# Nanobody substitutions against a DUF6894 domain-containing protein

The target is a DUF6894 domain-containing protein from Methylobacterium.

Target sequence: MPRYFFHTRIGADTITDPTGTELRDADHAWDVARDTAQAAMQAETASRLLGAVLVVTDAEGEVVLEFPFAEAVTLAPDSDETVH

Starting nanobody, numbered sequentially along the chain: QVQLQESGGGLVQPGGSLRLSCAASGFDFDDYFMSWVRQAPGEGREWVSNISPKGRYTYYADSVKGRFTIARDNVKNTLYLLMDSLKSDDTAVYYCARIKTGGRGSKGLSDIDVWGQGTQVTVSS

In silico complex, binder last:
């Protein structure tokens, strides 16, 4: 299975995923990214992530997808489309 | 000057196939996620498909998955949409779009900083 790395970019800083996760394909990586962002935005630290982006790379370092954390609010059950 | 120019639209019968092209110029094409977005008469814009800068990763709206194929040729600076098994509800103006650098490359409508002028696809019975 391909391995995907789930990094968090906050401003100029990036919190790298040193381990990665084996997933079947990029569609599964998208589902994991969405679920990860949704869970993070339900936590008390959610305000620190409003300008952050979840960046997923493959083992070659190619960008698979990018998911702004603010967009996870529109995908949550009680989301507000006007996220601050 | 940054430009996106679509071509290849037209009238096709249900079940038919069509290949849209988008010529890109004025920027480093292979640095960007690219997108196809469509708009049917009287409707809002609907995301169709995205492709990663090197073309390795592709994403599709559920309504077109399995029927449409996004591709890119980074030598010719051209984006493609290969449409098979066309249905009447695929009738729309199709736009080529560049996704804003540094942010977004995912499923769904992304931050777009350059739009093409659109090409009409009409699927009639």
């Amino acid at each position: 299975m391909p391995r995907y790395f789930f990094h968090t970019r906050i401003g100029a800083d990036t919190i790298t995923d040193p381990t990665g996760t084996e997933l079947r394909d990029a569609d599964h990586a998208w589902d994991v990214a969405r679920d990860t962002a949704q869970a993070a935005m339900q936590a008390e630290t959610a305000s620190r992530l409003l300008g952050a982006v979840l960046v997923v790379t493959d083992a070659e370092g190619e960008v698979v997808l990018e998911f702004p954390f603010a967009e996870a609010v529109t995908l949550a059950p009680d989301s507000d489309e006007t996220v601050h | 000057q940054v430009q996106l120019q679509e071509s290849g639209g037209g009238l096709v019968q249900p079940g038919g196939s069509l290949r849209l092209s988008c010529a890109a110029s004025g920027f480093d094409f292979d640095d960007y996620f690219m997108s196809w977005v469509r708009q049917a008469p009287g409707e809002g814009r609907e995301w169709v498909s995205n492709i990663s800068p090197k073309g390795r990763y592709t994403y599709y709206a559920d309504s077109v998955k399995g029927r449409f194929t996004i591709a890119r040729d980074n030598v010719k600076n051209t984006l493609y949409l290969l449409m098979d098994s066309l249905k009447s509800d695929d009738t729309a103006v199709y736009y080529c779009a560049r996704i804003k650098t540094g942010g977004r490359g995912s499923k769904g409508l992304s931050d777009i900083d350059v739009w093409g002028q659109g090409t009409q696809v009409t699927v009639s019975s």

All structures and binding effects described here are predicted by computation, not measured.

## Tyr59Val

Binder Tyr59, in CDR2, hydrogen-bonds to the backbone of target Val64. With valine in its place, predicted affinity decreases sharply. No reliable pose emerges, possibly because a short, branched side chain cannot fill the space of the aromatic ring.

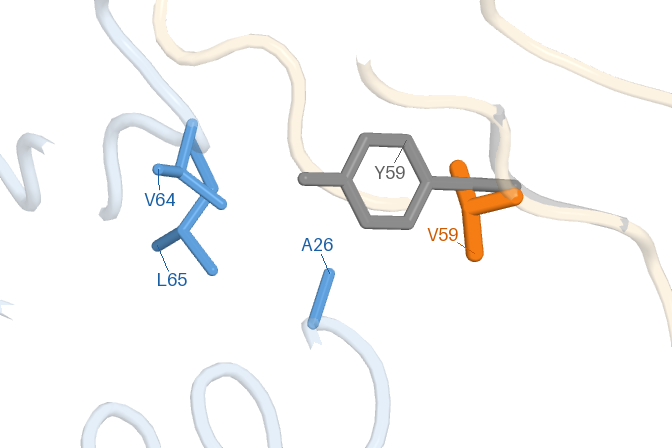
Tyr59Val overlaid on the baseline pose near target Ala26, Val64 and Leu65, with the old side chain gray, the new one orange and target residues blue. In every panel, a dashed line is a polar contact in that particular model; the discussion ignores those that don't recur across predictions.

## Tyr57Arg

Tyr57 of CDR2 rests against target Ala26, Asp58, Glu62 and Val64 and hydrogen-bonds to Asp58. The calculation strongly disfavors arginine and cannot place the mutant with confidence. Despite the nearby acids, ring packing seems to matter more here than positive charge.

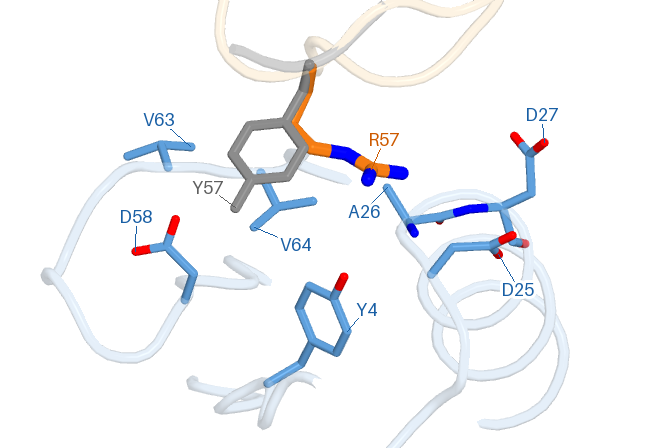
Tyr57Arg on the baseline pose, near target Ala26, Asp58 and Val64.

## Gly105Tyr

In CDR3, Gly105 shares a backbone-to-backbone hydrogen bond with Glu66 on a target strand. The tyrosine mutant is less likely to bind, by the model. Its pose is uncertain, but a bulky side chain may hinder the loop's approach to the strand.

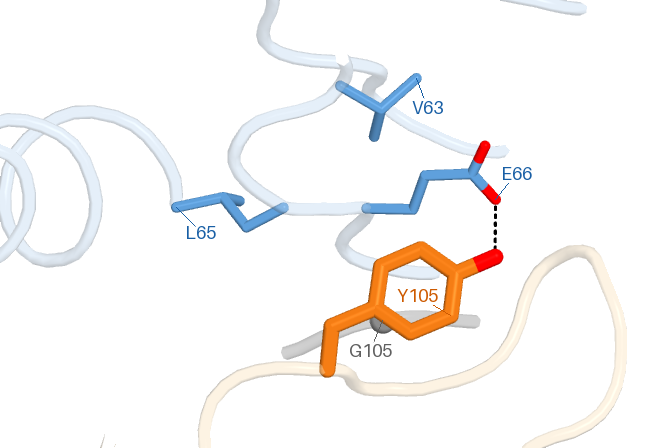
Gly105Tyr beside target Val63, Leu65 and Glu66.

## Arg56Leu/Lys107Tyr

Arg56 in CDR2 forms salt bridges with target Asp58 and Glu60, while Lys107 in CDR3 pairs with target Asp27 and lies against Trp30. Replacing both decreases predicted affinity and leaves no dependable pose. Losing positive charge opposite an acidic surface is a plausible cause, though the two effects cannot be separated.

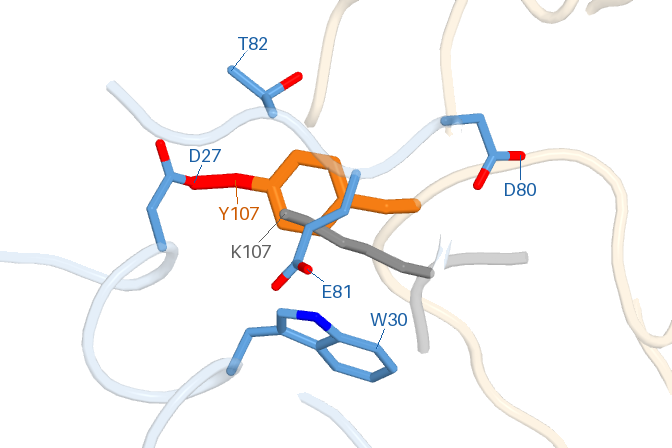
Lys107Tyr with target Asp27, Trp30 and Asp80.

## Lys107Ser

Binder Lys107, which contacts Asp27 and Trp30 on a target helix, now changes alone. Serine is disfavored by the calculation. The mutant has no well-defined pose, and a short, neutral side chain presumably replaces neither the charge nor the reach of lysine.

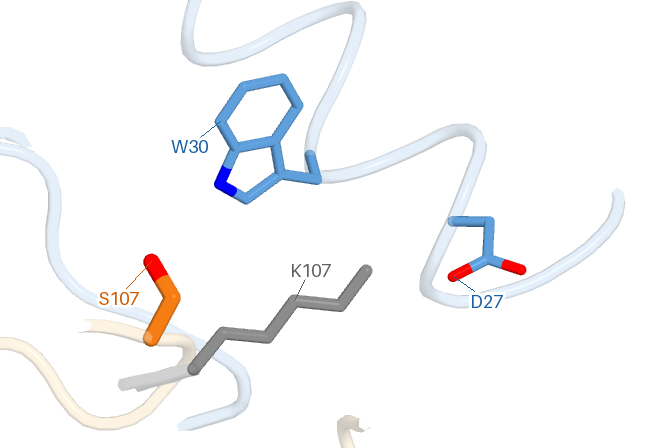
Lys107Ser beside target Asp27 and Trp30.

## Ser52Thr

Ser52 in CDR2 only grazes target Val63. Predicted affinity increases with threonine, and this mutant becomes the baseline. Thr52 lightly contacts target Val63 and Val64, binder Phe33 gains packing against target Leu65, and binder Lys54 loses its packing against target Glu62. The added methyl group may improve the fit to this hydrophobic stretch.

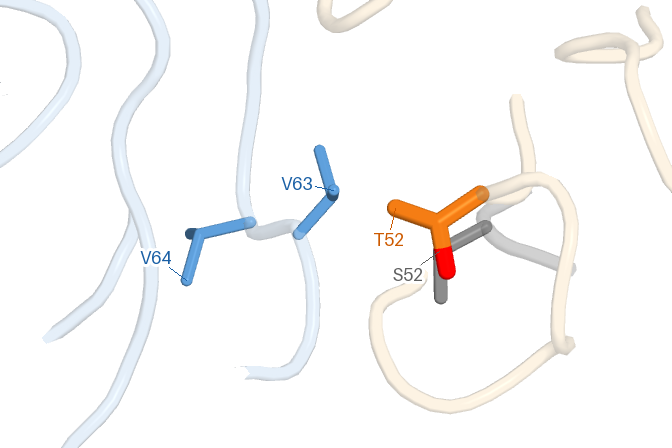
Ser52Thr with target Val63 and Val64.

## Gly108Leu

Gly108 in CDR3 has no persistent contact with the target. Leucine decreases predicted affinity. The pose shifts, with Leu108 brushing target Thr74 and binder Ser106 gaining a hydrogen bond to target Glu71. Binder Arg104 loses its packing and salt bridge with Glu71, and binder Lys107 its salt bridge with target Asp27. Accommodating the large side chain appears to cost the loop these contacts.

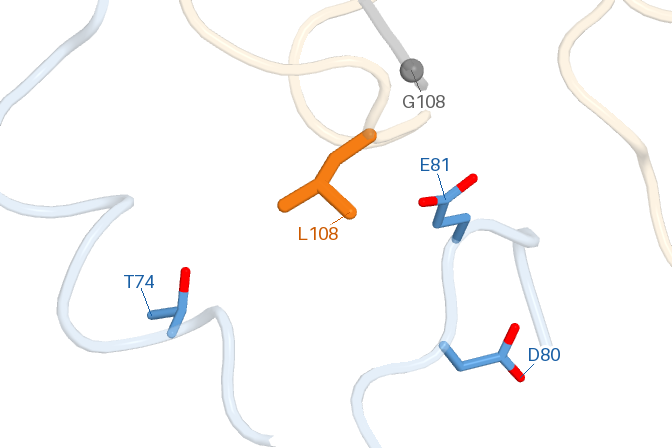
Gly108Leu near target Thr74, Asp80 and Glu81, with the baseline binder overlaid on the mutant pose.

## Arg56Tyr

Binder Arg56 pairs with Asp58 and Glu60 and leans on Glu62, all in one target loop. By the model, the tyrosine mutant is much less likely to bind. No credible pose is found, which suggests that a neutral ring cannot stand in for arginine at this acidic cluster.

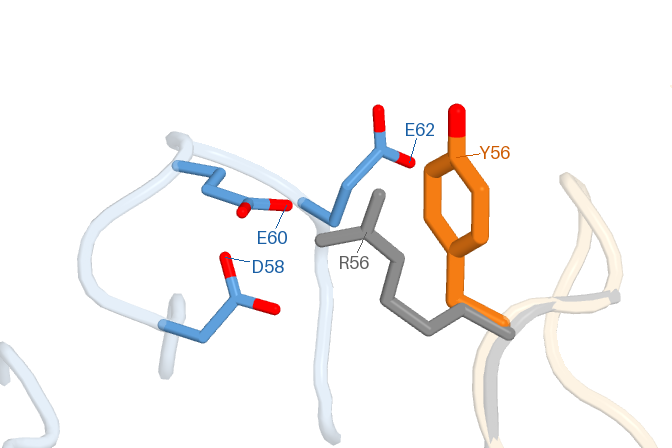
Arg56Tyr on the baseline pose, beside target Asp58, Glu60 and Glu62.

## Tyr59Asp/Gly105Arg

Binder Tyr59 contacts target Ala26 and the Val64 backbone, while binder Gly105 now only skims target Glu66. The pair of substitutions is disfavored by the calculation, and the new contacts are unresolved. Either a charge in place of the ring or added bulk in CDR3 could be responsible.

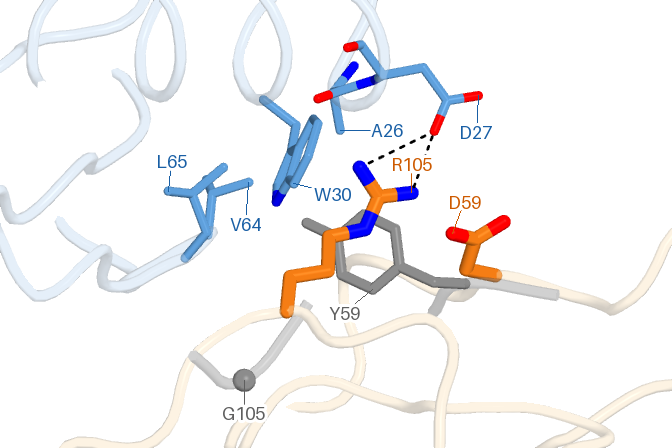
Tyr59Asp/Gly105Arg with target Ala26, Asp27, Trp30, Val64 and Leu65.

## Lys107Ser on the Thr52 background

In this baseline, binder Lys107 still pairs with target Asp27 and rests on Trp30. Predicted affinity decreases with serine here too. Ser107 makes only glancing contact with target Thr82 and Val83, consistent with a need for a long, positive side chain.

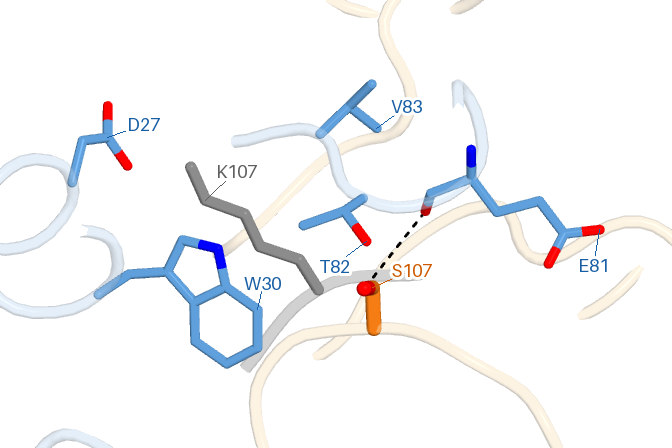
Lys107Ser with target Asp27, Trp30, Thr82 and Val83.

## Tyr57Ile/Tyr59Leu

Both CDR2 tyrosines contact target Ala26 and Val64, and Tyr57 also packs against and hydrogen-bonds to target Asp58. The aliphatic pair is strongly disfavored by the calculation. No trustworthy pose results, so hydrophobicity alone probably cannot replace the two flat rings.

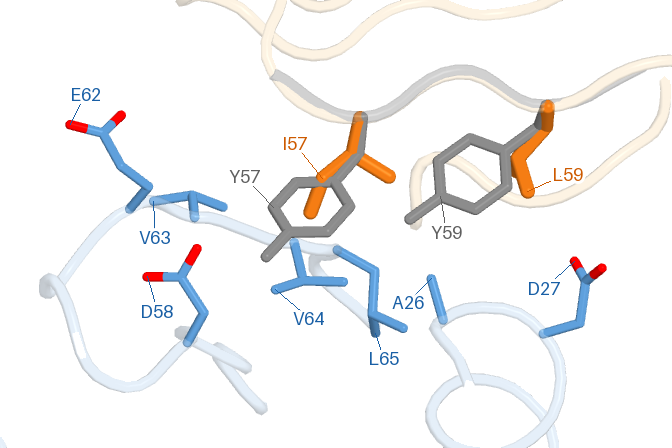
Tyr57Ile/Tyr59Leu on the baseline pose, near target Ala26, Asp58 and Val64.

## Tyr57Ile

This substitution removes only binder Tyr57, the partner of target Ala26, Asp58 and Val64. The model rates the mutant less likely to bind. It docks differently, with Ile57 against target Ala26, Trp30 and Leu65. The tyrosine ring and its hydrogen bond to Asp58 may help set the binder's orientation.

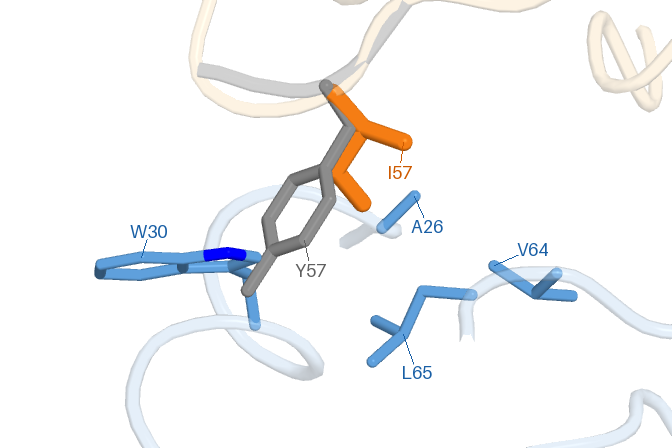
Tyr57Ile near target Ala26, Trp30, Val64 and Leu65, with the baseline binder overlaid on the mutant pose.

## Phe33Val

Phe33 in CDR1 lies across target Val63, Leu65 and Glu66. Valine causes a large decrease in predicted affinity. The mutant cannot be positioned reliably, perhaps because valine is too small to cover this stretch.

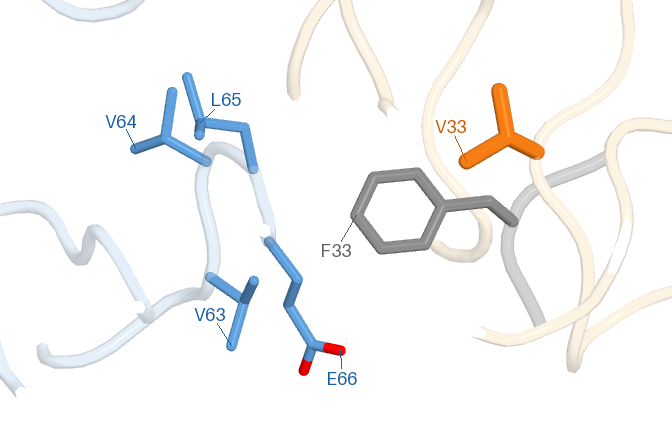
Phe33Val beside target Val63, Val64, Leu65 and Glu66.

## Asp30Ser/Ser106Glu

Asp30 in CDR1 makes no consistent target contact, whereas Ser106 in CDR3 touches and hydrogen-bonds to target Trp30. The calculation heavily disfavors this mutant and yields no clear pose. A carboxylate beside tryptophan on an acidic surface is the likelier cause, although neither substitution is tested alone.

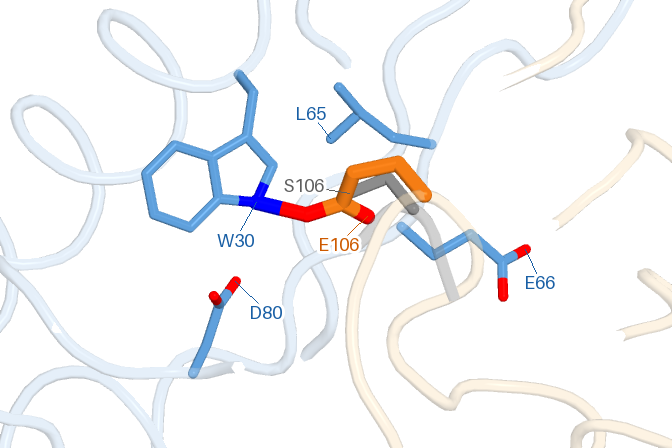
Ser106Glu with target Trp30, Leu65, Glu66 and Asp80.

## Tyr59Phe/Asp111Gly

Binder Tyr59 sits against target Ala26 and hydrogen-bonds to the Val64 backbone, while Asp111 in CDR3 lies near the like-charged target Glu71. Predicted affinity increases greatly, and both substitutions join Ser52Thr in the baseline.

Phe59 packs against target Ala26 and Asp27, and Gly111 makes no lasting contact. Binder Phe33 adds packing with target Val64, and the backbone of binder Gly102 gains a hydrogen bond to target Glu66. The hydroxyl at position 59 is dispensable in this combination. Relief of charge repulsion may explain the gain, but either substitution could contribute.

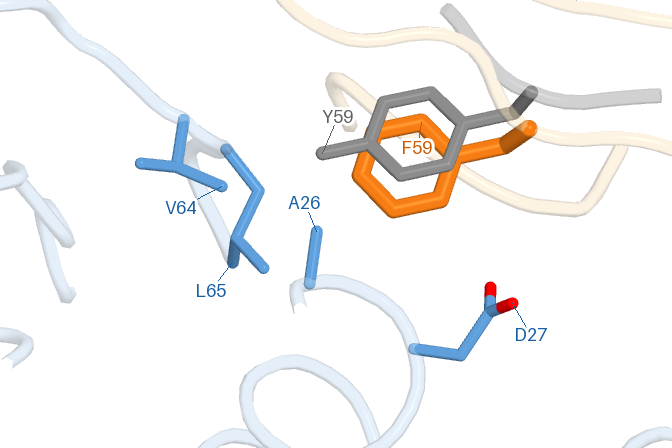
Tyr59Phe with target Ala26, Asp27, Val64 and Leu65.

## Ser106Met/Ser110Ala

These CDR3 serines hydrogen-bond to target Trp30 and Glu71, respectively. The double mutant is less likely to bind, according to the model. Met106 keeps the packing against Trp30 and Ala110 just reaches Glu71, but both hydrogen bonds are gone. The cost may lie in the lost bond to Glu71 or in the length of methionine.

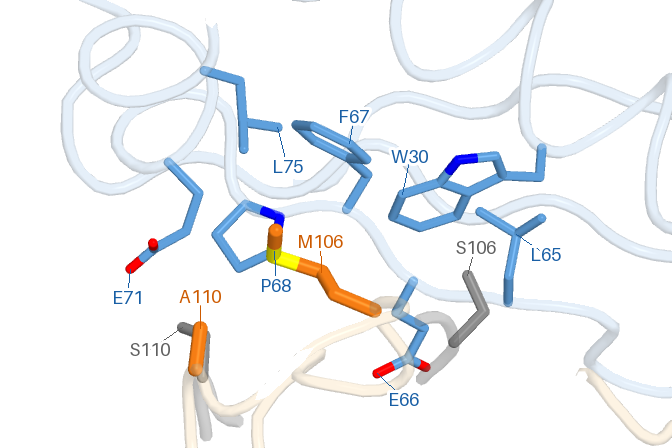
Ser106Met/Ser110Ala with target Trp30, Phe67, Pro68 and Glu71.

## Ser106Val/Gly108Ala

Binder Ser106 engages target Trp30 through packing and a hydrogen bond, while binder Gly108 has no regular partner. The calculation strongly favors this mutant, which becomes the baseline.

Val106 rests on Trp30, and Ala108 lightly touches target Glu81 and Val83. Binder Gly105 loses its backbone hydrogen bond to target Glu66, and binder Lys107 pairs with target Asp80 instead of Asp27. A compact nonpolar group may suit the tryptophan, and alanine may stiffen the loop without the bulk of leucine, but their separate contributions are unknown.

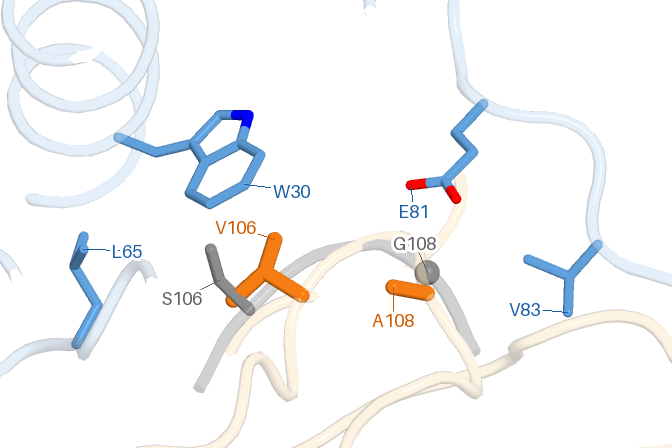
Ser106Val/Gly108Ala with target Trp30, Leu65, Glu81 and Val83.

## Lys54Tyr/Arg56Lys

In CDR2, Lys54 makes marginal contact with target Glu62, while Arg56 lies against that residue and pairs with target Asp58 and Glu60. Predicted affinity decreases steeply, and the pose is undetermined. Lysine keeps the charge at position 56, so arginine's broad guanidinium group may matter, though losing the charge at position 54 could also contribute.

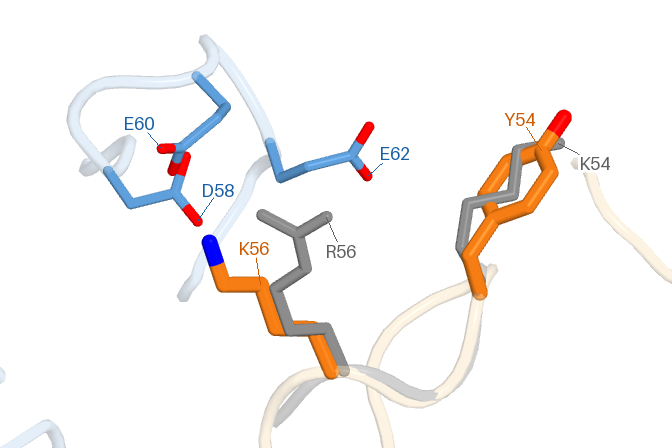
Lys54Tyr/Arg56Lys on the baseline pose, beside target Asp58, Glu60 and Glu62.

## Gly102Pro/Val106Glu

In CDR3, the Gly102 backbone hydrogen-bonds to target Glu66, and Val106 contacts target Trp30. The model makes this mutant far less likely to bind and offers no convincing pose. Proline restricts the backbone and lacks an amide hydrogen, while glutamate brings negative charge toward an acidic surface. Either could account for the result.

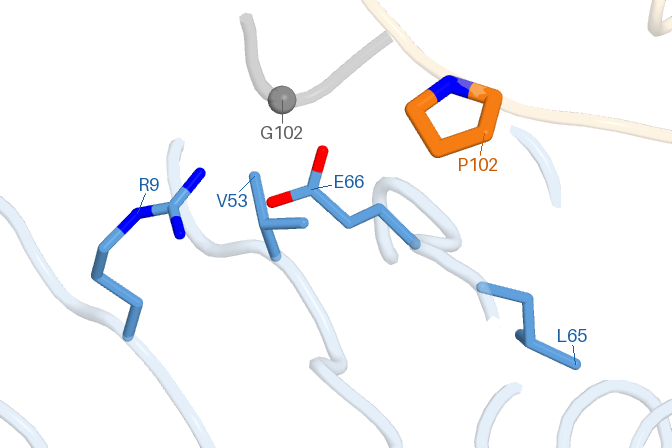
Gly102Pro on the baseline pose, near target Arg9, Val53, Leu65 and Glu66.

## Ser52Thr/Tyr59Phe/Ser106Val/Gly108Ala/Asp111Gly

The best design in the series carries these five substitutions, and its predicted affinity is far above that of the starting nanobody. Its interface is modelled with confidence.

Final sequence: QVQLQESGGGLVQPGGSLRLSCAASGFDFDDYFMSWVRQAPGEGREWVSNITPKGRYTFYADSVKGRFTIARDNVKNTLYLLMDSLKSDDTAVYYCARIKTGGRGVKALSGIDVWGQGTQVTVSS

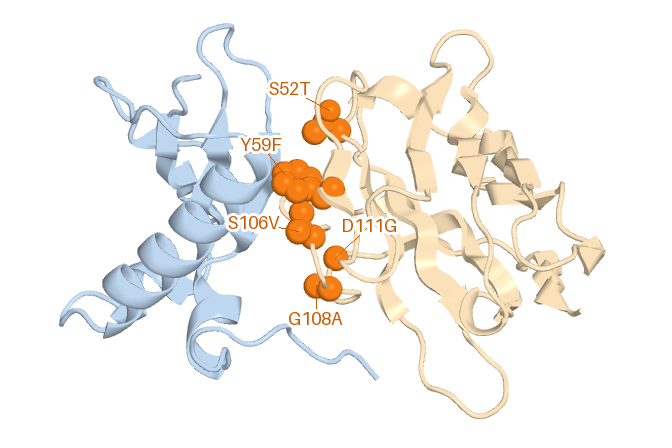
The whole final complex, with the target pale blue, the binder pale orange and side chains that differ from the start as orange spheres.

The predictions favor a binder that covers target Ala26 and the Val63 to Glu66 stretch with aromatic rings, supplied by Phe33, Tyr57 and Phe59, with threonine at binder position 52 alongside. Around this patch they favor positive charge. Binder Arg56 pairs with target Asp58 and Glu60, and binder Lys107 with target Asp27 or Asp80. The final model also pairs binder Arg104 with target Glu71 and Glu81, and framework Lys65 with target Asp27, although neither position is varied. Arg104 additionally packs against target Trp30, Phe67 and Pro68.

In CDR3, the favored combination has valine at 106 against target Trp30, serine at 110 hydrogen-bonded to target Glu71, glycine at 102, 105 and 111, and a small alanine at 108. The predictions argue against removing the aromatic rings, neutralizing binder positions 56 or 107, and adding bulk at 105 or 108. On the weaker evidence of paired substitutions, they also disfavor acidic side chains at binder positions 59, 106 and 111.